Biochemist: The target is an FCP1 homology domain-containing protein from unclassified Bacillota: MINNIIFLDIDGVLNSDKYFSSIEDKEDTYTDPVAKLLLDIDMTKVKLLLKVVRISHAKIVISSTWRRMKLYPSIKEALINIGLPIVGETPFLEGQRGEEIRAYLADNQVDNFCIIDDEVFKDYQELEDNLIKTNFYQDGLTKEHANEVVKRLSK

The starting minibinder is: MVKKRIKKISKRSLLYEVEKFVERYSDEDFEEILKLAYEDVKEKYGDDKELVNKLDEAVARYLYLYYYA

The two are predicted to dock like this:
Amino acid sequence: MINNIIFLDIDGVLNSDKYFSSIEDKEDTYTDPVAKLLLDIDMTKVKLLLKVVRISHAKIVISSTWRRMKLYPSIKEALINIGLPIVGETPFLEGQRGEEIRAYLADNQVDNFCIIDDEVFKDYQELEDNLIKTNFYQDGLTKEHANEVVKRLSK
Amino acid sequence: MVKKRIKKISKRSLLYEVEKFVERYSDEDFEEILKLAYEDVKEKYGDDKELVNKLDEAVARYLYLYYYA
Repeated sequence: MINNIIFLDIDGVLNSDKYFSSIEDKEDTYTDPVAKLLLDIDMTKVKLLLKVVRISHAKIVISSTWRRMKLYPSIKEALINIGLPIVGETPFLEGQRGEEIRAYLADNQVDNFCIIDDEVFKDYQELEDNLIKTNFYQDGLTKEHANEVVKRLSK
Repeated sequence: MVKKRIKKISKRSLLYEVEKFVERYSDEDFEEILKLAYEDVKEKYGDDKELVNKLDEAVARYLYLYYYA
């Protein structure tokens, strides 16, 4: 079995400044703290990601600072219930994103991978070759980014 | 004064900026990090009362998500 992994950031990937502007008036309508936090995720981006994982037979490893939130287990469960194949998280190494991803790669079977992130971390170095860079202040994850992930994971 | 605000920034986007500032300066004292974040946001987006209130709310949200009891 080929193990295709997507290391997934959330902010600037599954949301954006444009998305947050479009929902600013809705945040006061939610009293459940999990539902309120889920509103920060743009479901149109989740739909794009669902297509990518289906086509590429990929699994998702969360690299986002969201994995540090107390509510993260509930968010993870909700995303899995929507259909995202989340199989784990990178270990926490003080936010050193490149080292956290390398640690996951060292301890797990990964044949191909992409990183979806809106930042180029200083410690990425050679991992930049695997990066699909989004932009929080543009659209976050786009169809063009999704097509590129499928292309890279097809090898 | 010249009206400089062309685009409003939402509380959630300010939360994003706070998270980025905390990540960048993680070795500093938290109160100093917040002071630097307030200065940076004011420089980029202005310092009117509405913006400052949104930033206060974003900081409170950050503390809730990552540090609440």

What does the site look like?

Structural biologist: Binder helix 1 faces an acidic patch, including target D11, D118 and E119, beside aromatic F136 and Y137. Helix 3 meets target K36, L37 and the stretch from T65 to K70. All structures and outcomes here are computed, not measured.

Biochemist: Is I to D at position 9 a gain-of-affinity swap?

Structural biologist: No, predicted affinity drops sharply. Binder I9, in the loop before helix 1, only grazes target E24 and Y137. The variant cannot be placed reliably, so contacts don't explain the loss.

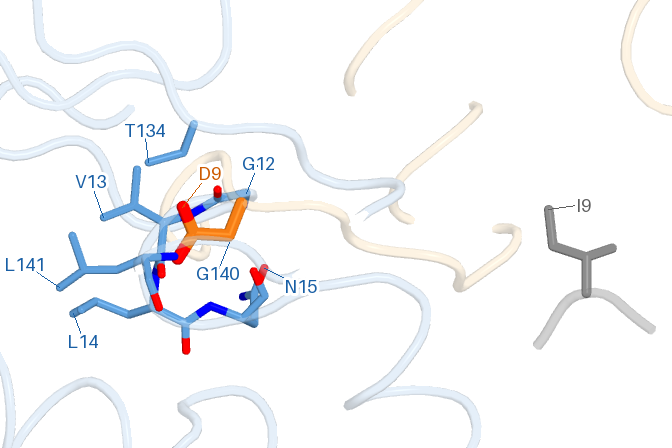
I to D at position 9, overlaid on the earlier pose, with the old side chain gray, the new orange, and target residues including V13 and L14 blue. The close-ups each come from a single predicted structure, whose polar contacts are dashed; the text goes by what most predictions agree on, which may be fewer bonds.

Biochemist: With I to W at 9, E to K at 17 and E to I at 23, does it bind less or more avidly?

Structural biologist: Far less avidly, by prediction. In helix 1, binder E17 hydrogen-bonds to target Y137, and binder E23 sits near like-charged target E119. No dependable pose emerges after the swaps, and none can be blamed alone.

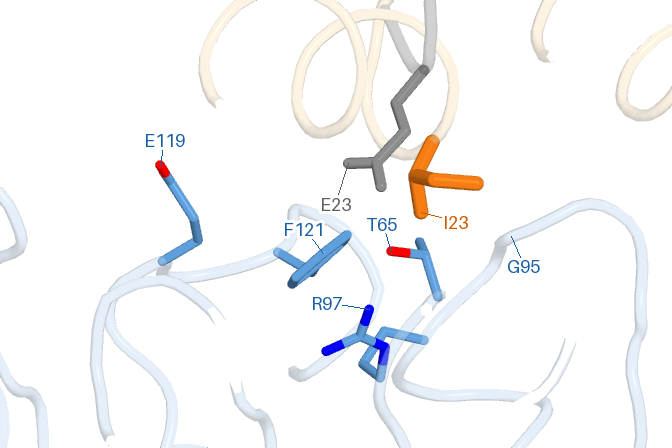
E to I at position 23, with target T65, R97, E119 and F121.

Biochemist: Does E to D at position 19 weaken or strengthen the association?

Structural biologist: It strengthens it in the model, becoming the running best. This helix 1 acid remains near target D11, but the shorter side chain adds a hydrogen bond to target T65, which plausibly helps. Binder A69 also settles against target K70 and L71, while binder R61 loses its packing against target K36.

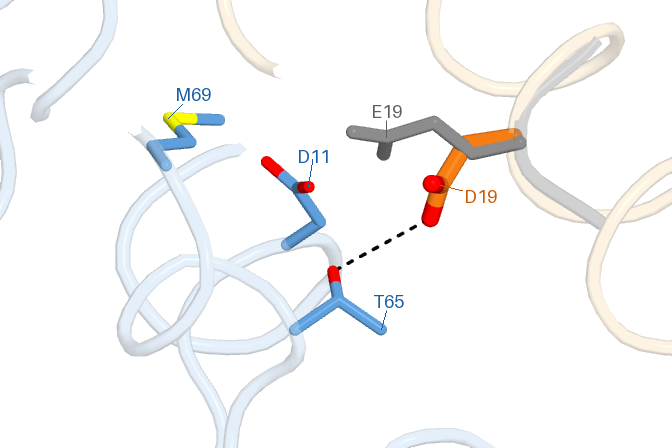
E to D at position 19, with target D11, T65 and M69.

Biochemist: Choose a label for Y to L at 16, E to V at 17 and Y to F at 64: beneficial, detrimental or neutral.

Structural biologist: Strongly detrimental, as predicted, with no reliable pose. Beforehand, binder Y16 lies against target D11 and F136 and hydrogen-bonds to D118, binder E17 bonds to target Y137, and Y64 in helix 3 makes little contact. Losing the ring at 16 may matter, but this round doesn't isolate it.

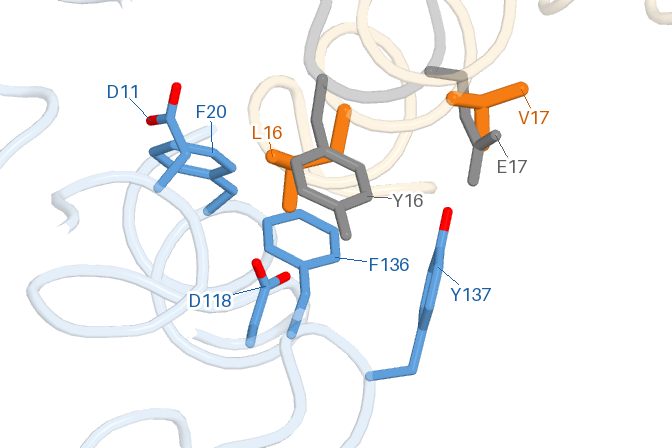
Y to L at 16 and E to V at 17, overlaid on the earlier pose, with target D118, F136 and Y137.

Biochemist: Tell me whether E to A at 23, R to K at 61 and Y to F at 68 affect binding.

Structural biologist: They seem to: predicted binding weakens. In the running best, binder E23 forms a salt bridge with target R97 and rests against F121. Alanine loses both, a possible cause. In helix 3, the new K61 only brushes target D40, and either ring at 68 just grazes target K70.

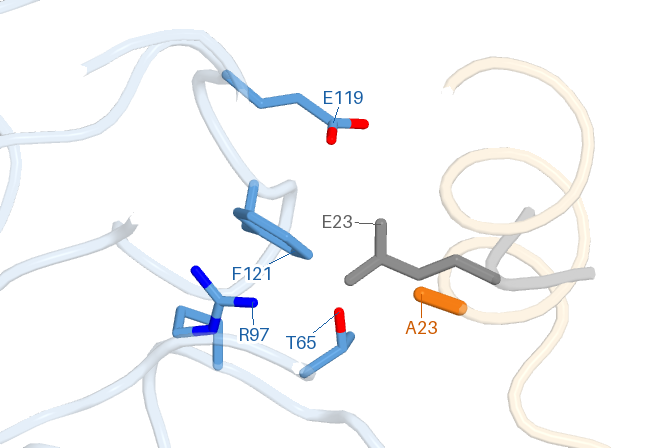
E to A at position 23, with target R97, E119 and F121.

Biochemist: Does L to Q at position 65 gain affinity?

Structural biologist: No, computed affinity falls steeply. This helix 3 residue keeps its packing against target L37 and M69 and its backbone hydrogen bond with K70. I infer that a polar amide is costly against those greasy side chains, even though it fits.

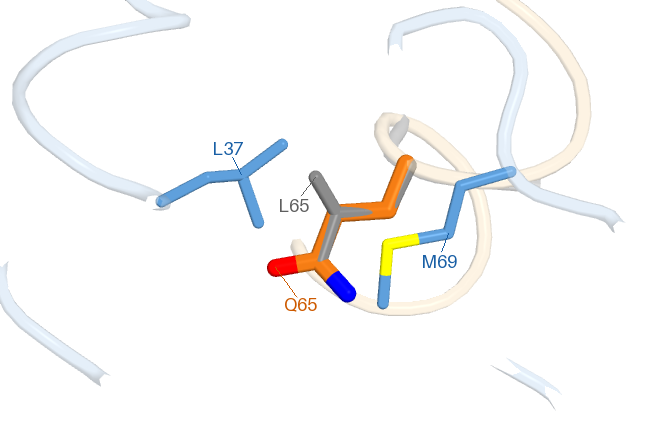
L to Q at position 65, with target L37 and M69.

Biochemist: Take E to I at 17, D to K at 19 and R to Y at 61. Is binding less or more avid?

Structural biologist: More avid, by prediction, and all three carry forward. Binder K19 turns repulsion from target D11 into a salt bridge. Binder Y61 lies against target K36, where arginine puts two positive charges together. Binder I17 gives up the hydrogen bond to target Y137. Relieving the charge conflicts probably helps, though the credit can't be divided.

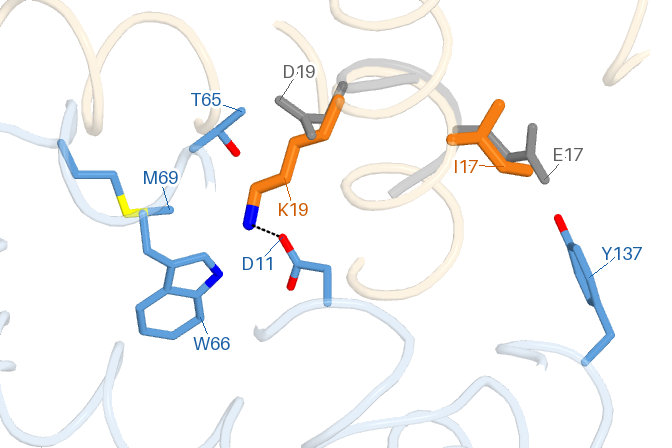
D to K at 19 and E to I at 17, with target D11, T65 and Y137.

Biochemist: Does L to I at position 63 weaken or strengthen the association?

Structural biologist: Neither appreciably, in the model, so leucine stays. Neither side chain at this helix 3 position keeps in contact with the target.

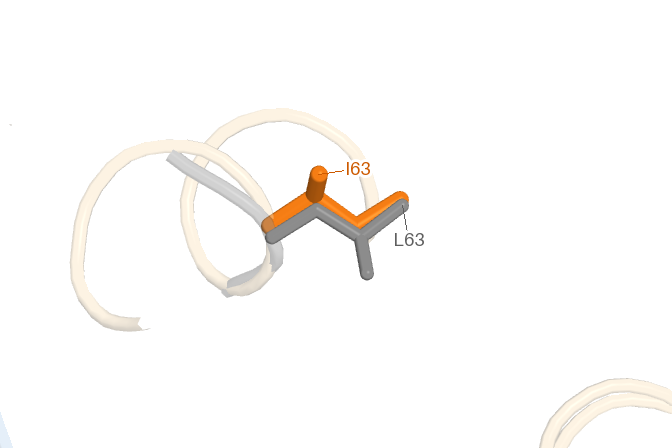
L to I at position 63, with no target residue near enough to draw.

Biochemist: How would you label E to M at 23, Y to F at 61 and Y to V at 66?

Structural biologist: Heavily detrimental to predicted binding. Binder M23 loses target R97 and F121, and binder F61 loses target K36. In helix 3, Y66 hydrogen-bonds to target T65 and nestles against T65, R68 and M69, whereas valine hardly reaches that surface. The losses may add up.

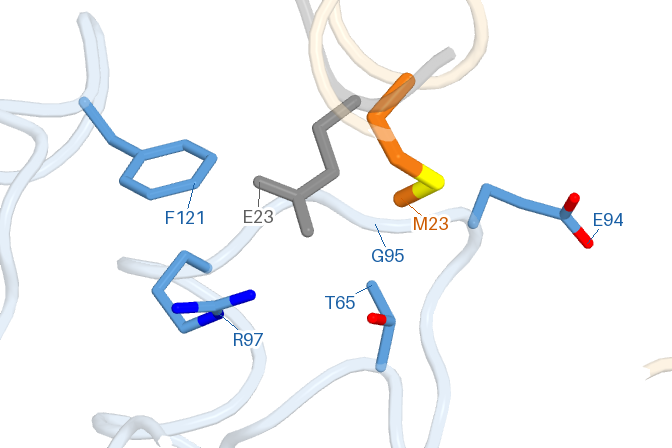
E to M at position 23, with target T65, R97 and F121.

Biochemist: Tell me whether Y to G at position 67 affects binding.

Structural biologist: It doesn't appear to in the prediction, and tyrosine stays. This helix 3 ring only skims target K70. With glycine there, binder Y64 picks up target K70 as binder A69 lets go, perhaps compensating.

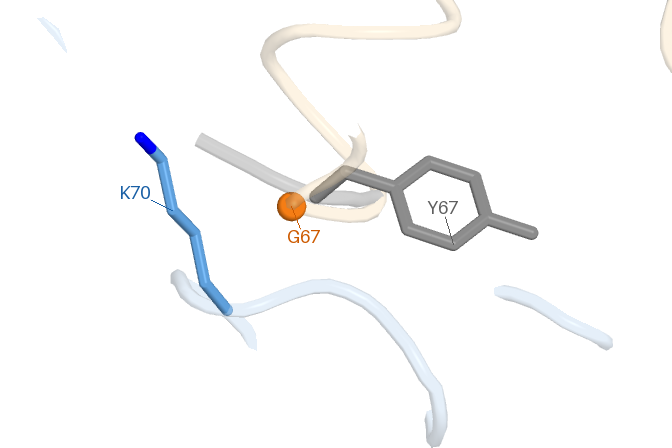
Y to G at position 67, with target K70.

Biochemist: Is S to V at position 10 a gain-of-affinity swap?

Structural biologist: No, expected affinity is about unchanged, so serine stays. Valine extends this loop position's contact from target E24 to F20 and S21 as well, without evident benefit.

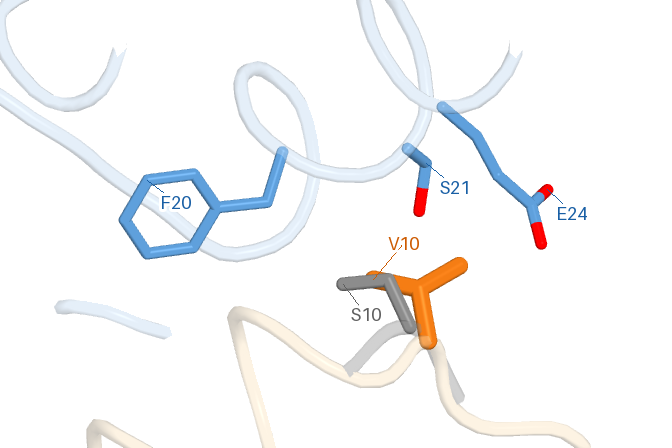
S to V at position 10, with target F20, S21 and E24.

Biochemist: With K to V at 7, E to M at 23 and Y to D at 66, does it bind less or more avidly?

Structural biologist: About equally, as modelled, so the running best stands. Salt bridges vanish between binder loop residue K7 and target D17, and between binder E23 and target R97. Binder D66 touches target K70, while binder Y67 takes over the packing against target T65, R68 and M69. That replacement ring may cushion the loss.

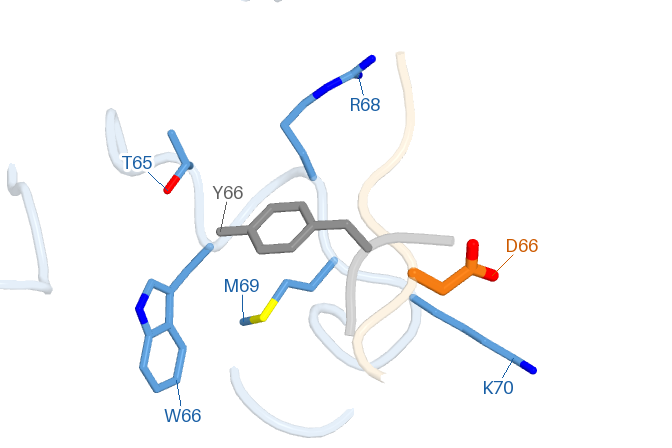
Y to D at position 66, with target T65, R68, M69 and K70.

Biochemist: Does Y to F at position 66 weaken or strengthen the association?

Structural biologist: Neither, by prediction, and tyrosine is kept. Phenylalanine loses the hydrogen bonds to target T65 but still covers T65, R68 and M69, suggesting the hydroxyl is dispensable.

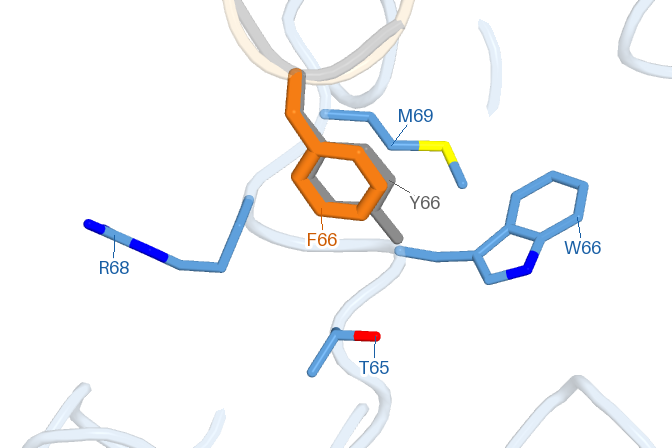
Y to F at position 66, with target T65, R68 and M69.

Biochemist: Choose a label for S to K at 10, K to N at 11 and A to Y at 69.

Structural biologist: Markedly detrimental in the model. Binder K10 touches target S21 as well as E24, while N11, in helix 1, loses lysine's glancing contact with target E24, E27 and D28. At the binder's tail, tyrosine loses alanine's fit against target K70 and L71. Either loss could contribute.

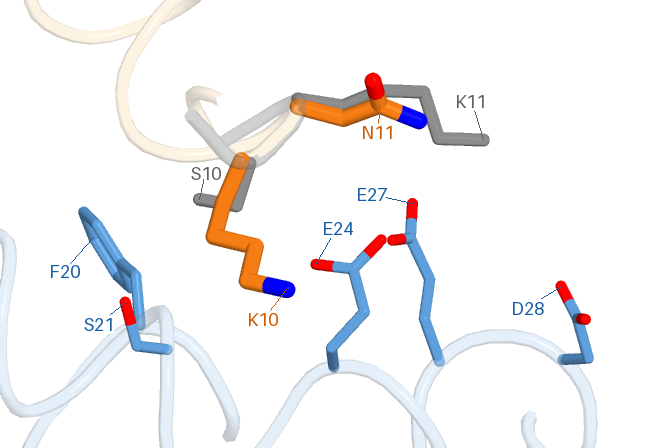
S to K at 10 and K to N at 11, with target S21, E24, E27 and D28.

Biochemist: Do E to Y at 23, Y to L at 61 and Y to L at 64 affect binding?

Structural biologist: They seem to: computed binding weakens. Binder Y23 trades the salt bridge for broader packing and hydrogen bonds to target R97 and E100. Neither leucine holds the target, so the packing against target K36 goes, and binder Y66 loses contacts with target T65. The new contacts apparently don't cover the losses.

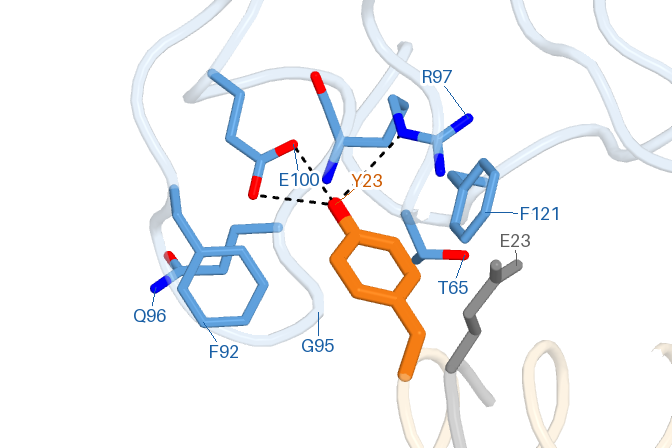
E to Y at position 23, with target F92, R97, E100 and F121.

Biochemist: Does Y to W at position 16 gain affinity?

Structural biologist: No, predicted affinity is much the same, and tyrosine stays. Tryptophan preserves the packing against target D11, F136 and Y137 and the hydrogen bond to D118. Either aromatic donor seems to suit this spot.

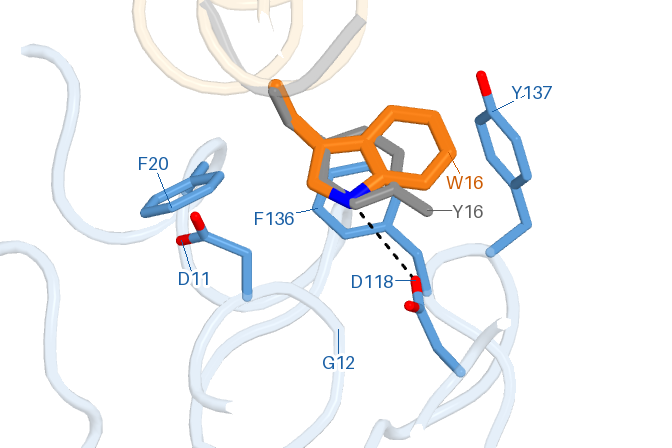
Y to W at position 16, with target D11, D118, F136 and Y137.

Biochemist: Which design comes out best overall?

Structural biologist: The predictions favor the one that differs from the start by E to I at 17, E to K at 19 and R to Y at 61: MVKKRIKKISKRSLLYIVKKFVERYSDEDFEEILKLAYEDVKEKYGDDKELVNKLDEAVAYYLYLYYYA

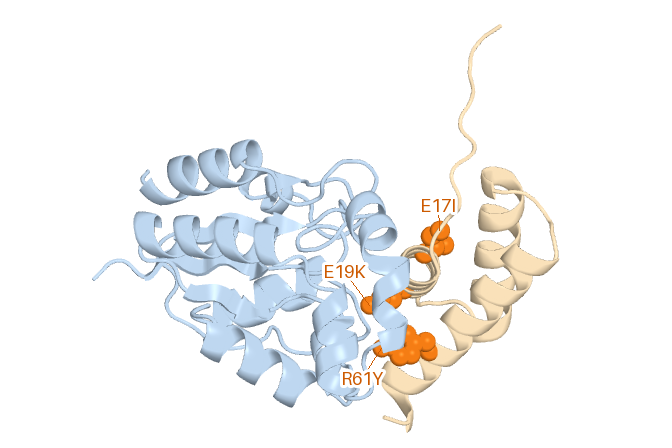
The whole final complex, with the target pale blue, the binder pale orange, and side chains that differ from the start as orange spheres.

Biochemist: What does this target want from a binder?

Structural biologist: Along helix 1, the predictions favor complementary charge: lysine at 19 facing target D11, and glutamate at 23 facing target R97, though one combination tolerates losing that bridge. Binder R12, K20 and R24 also pair with target acids, but are untested. Position 16 suits an aromatic ring that can donate a hydrogen bond.

Along helix 3, they favor hydrophobic leucine at 65, tyrosine at 61 against target K36, and a ring over target T65, R68 and M69, normally from position 66. Support for K19, E23 and Y61 comes only from combined swaps. The clearest things to avoid, each predicted to be very costly alone, are aspartate at binder position 9 and polar glutamine at 65.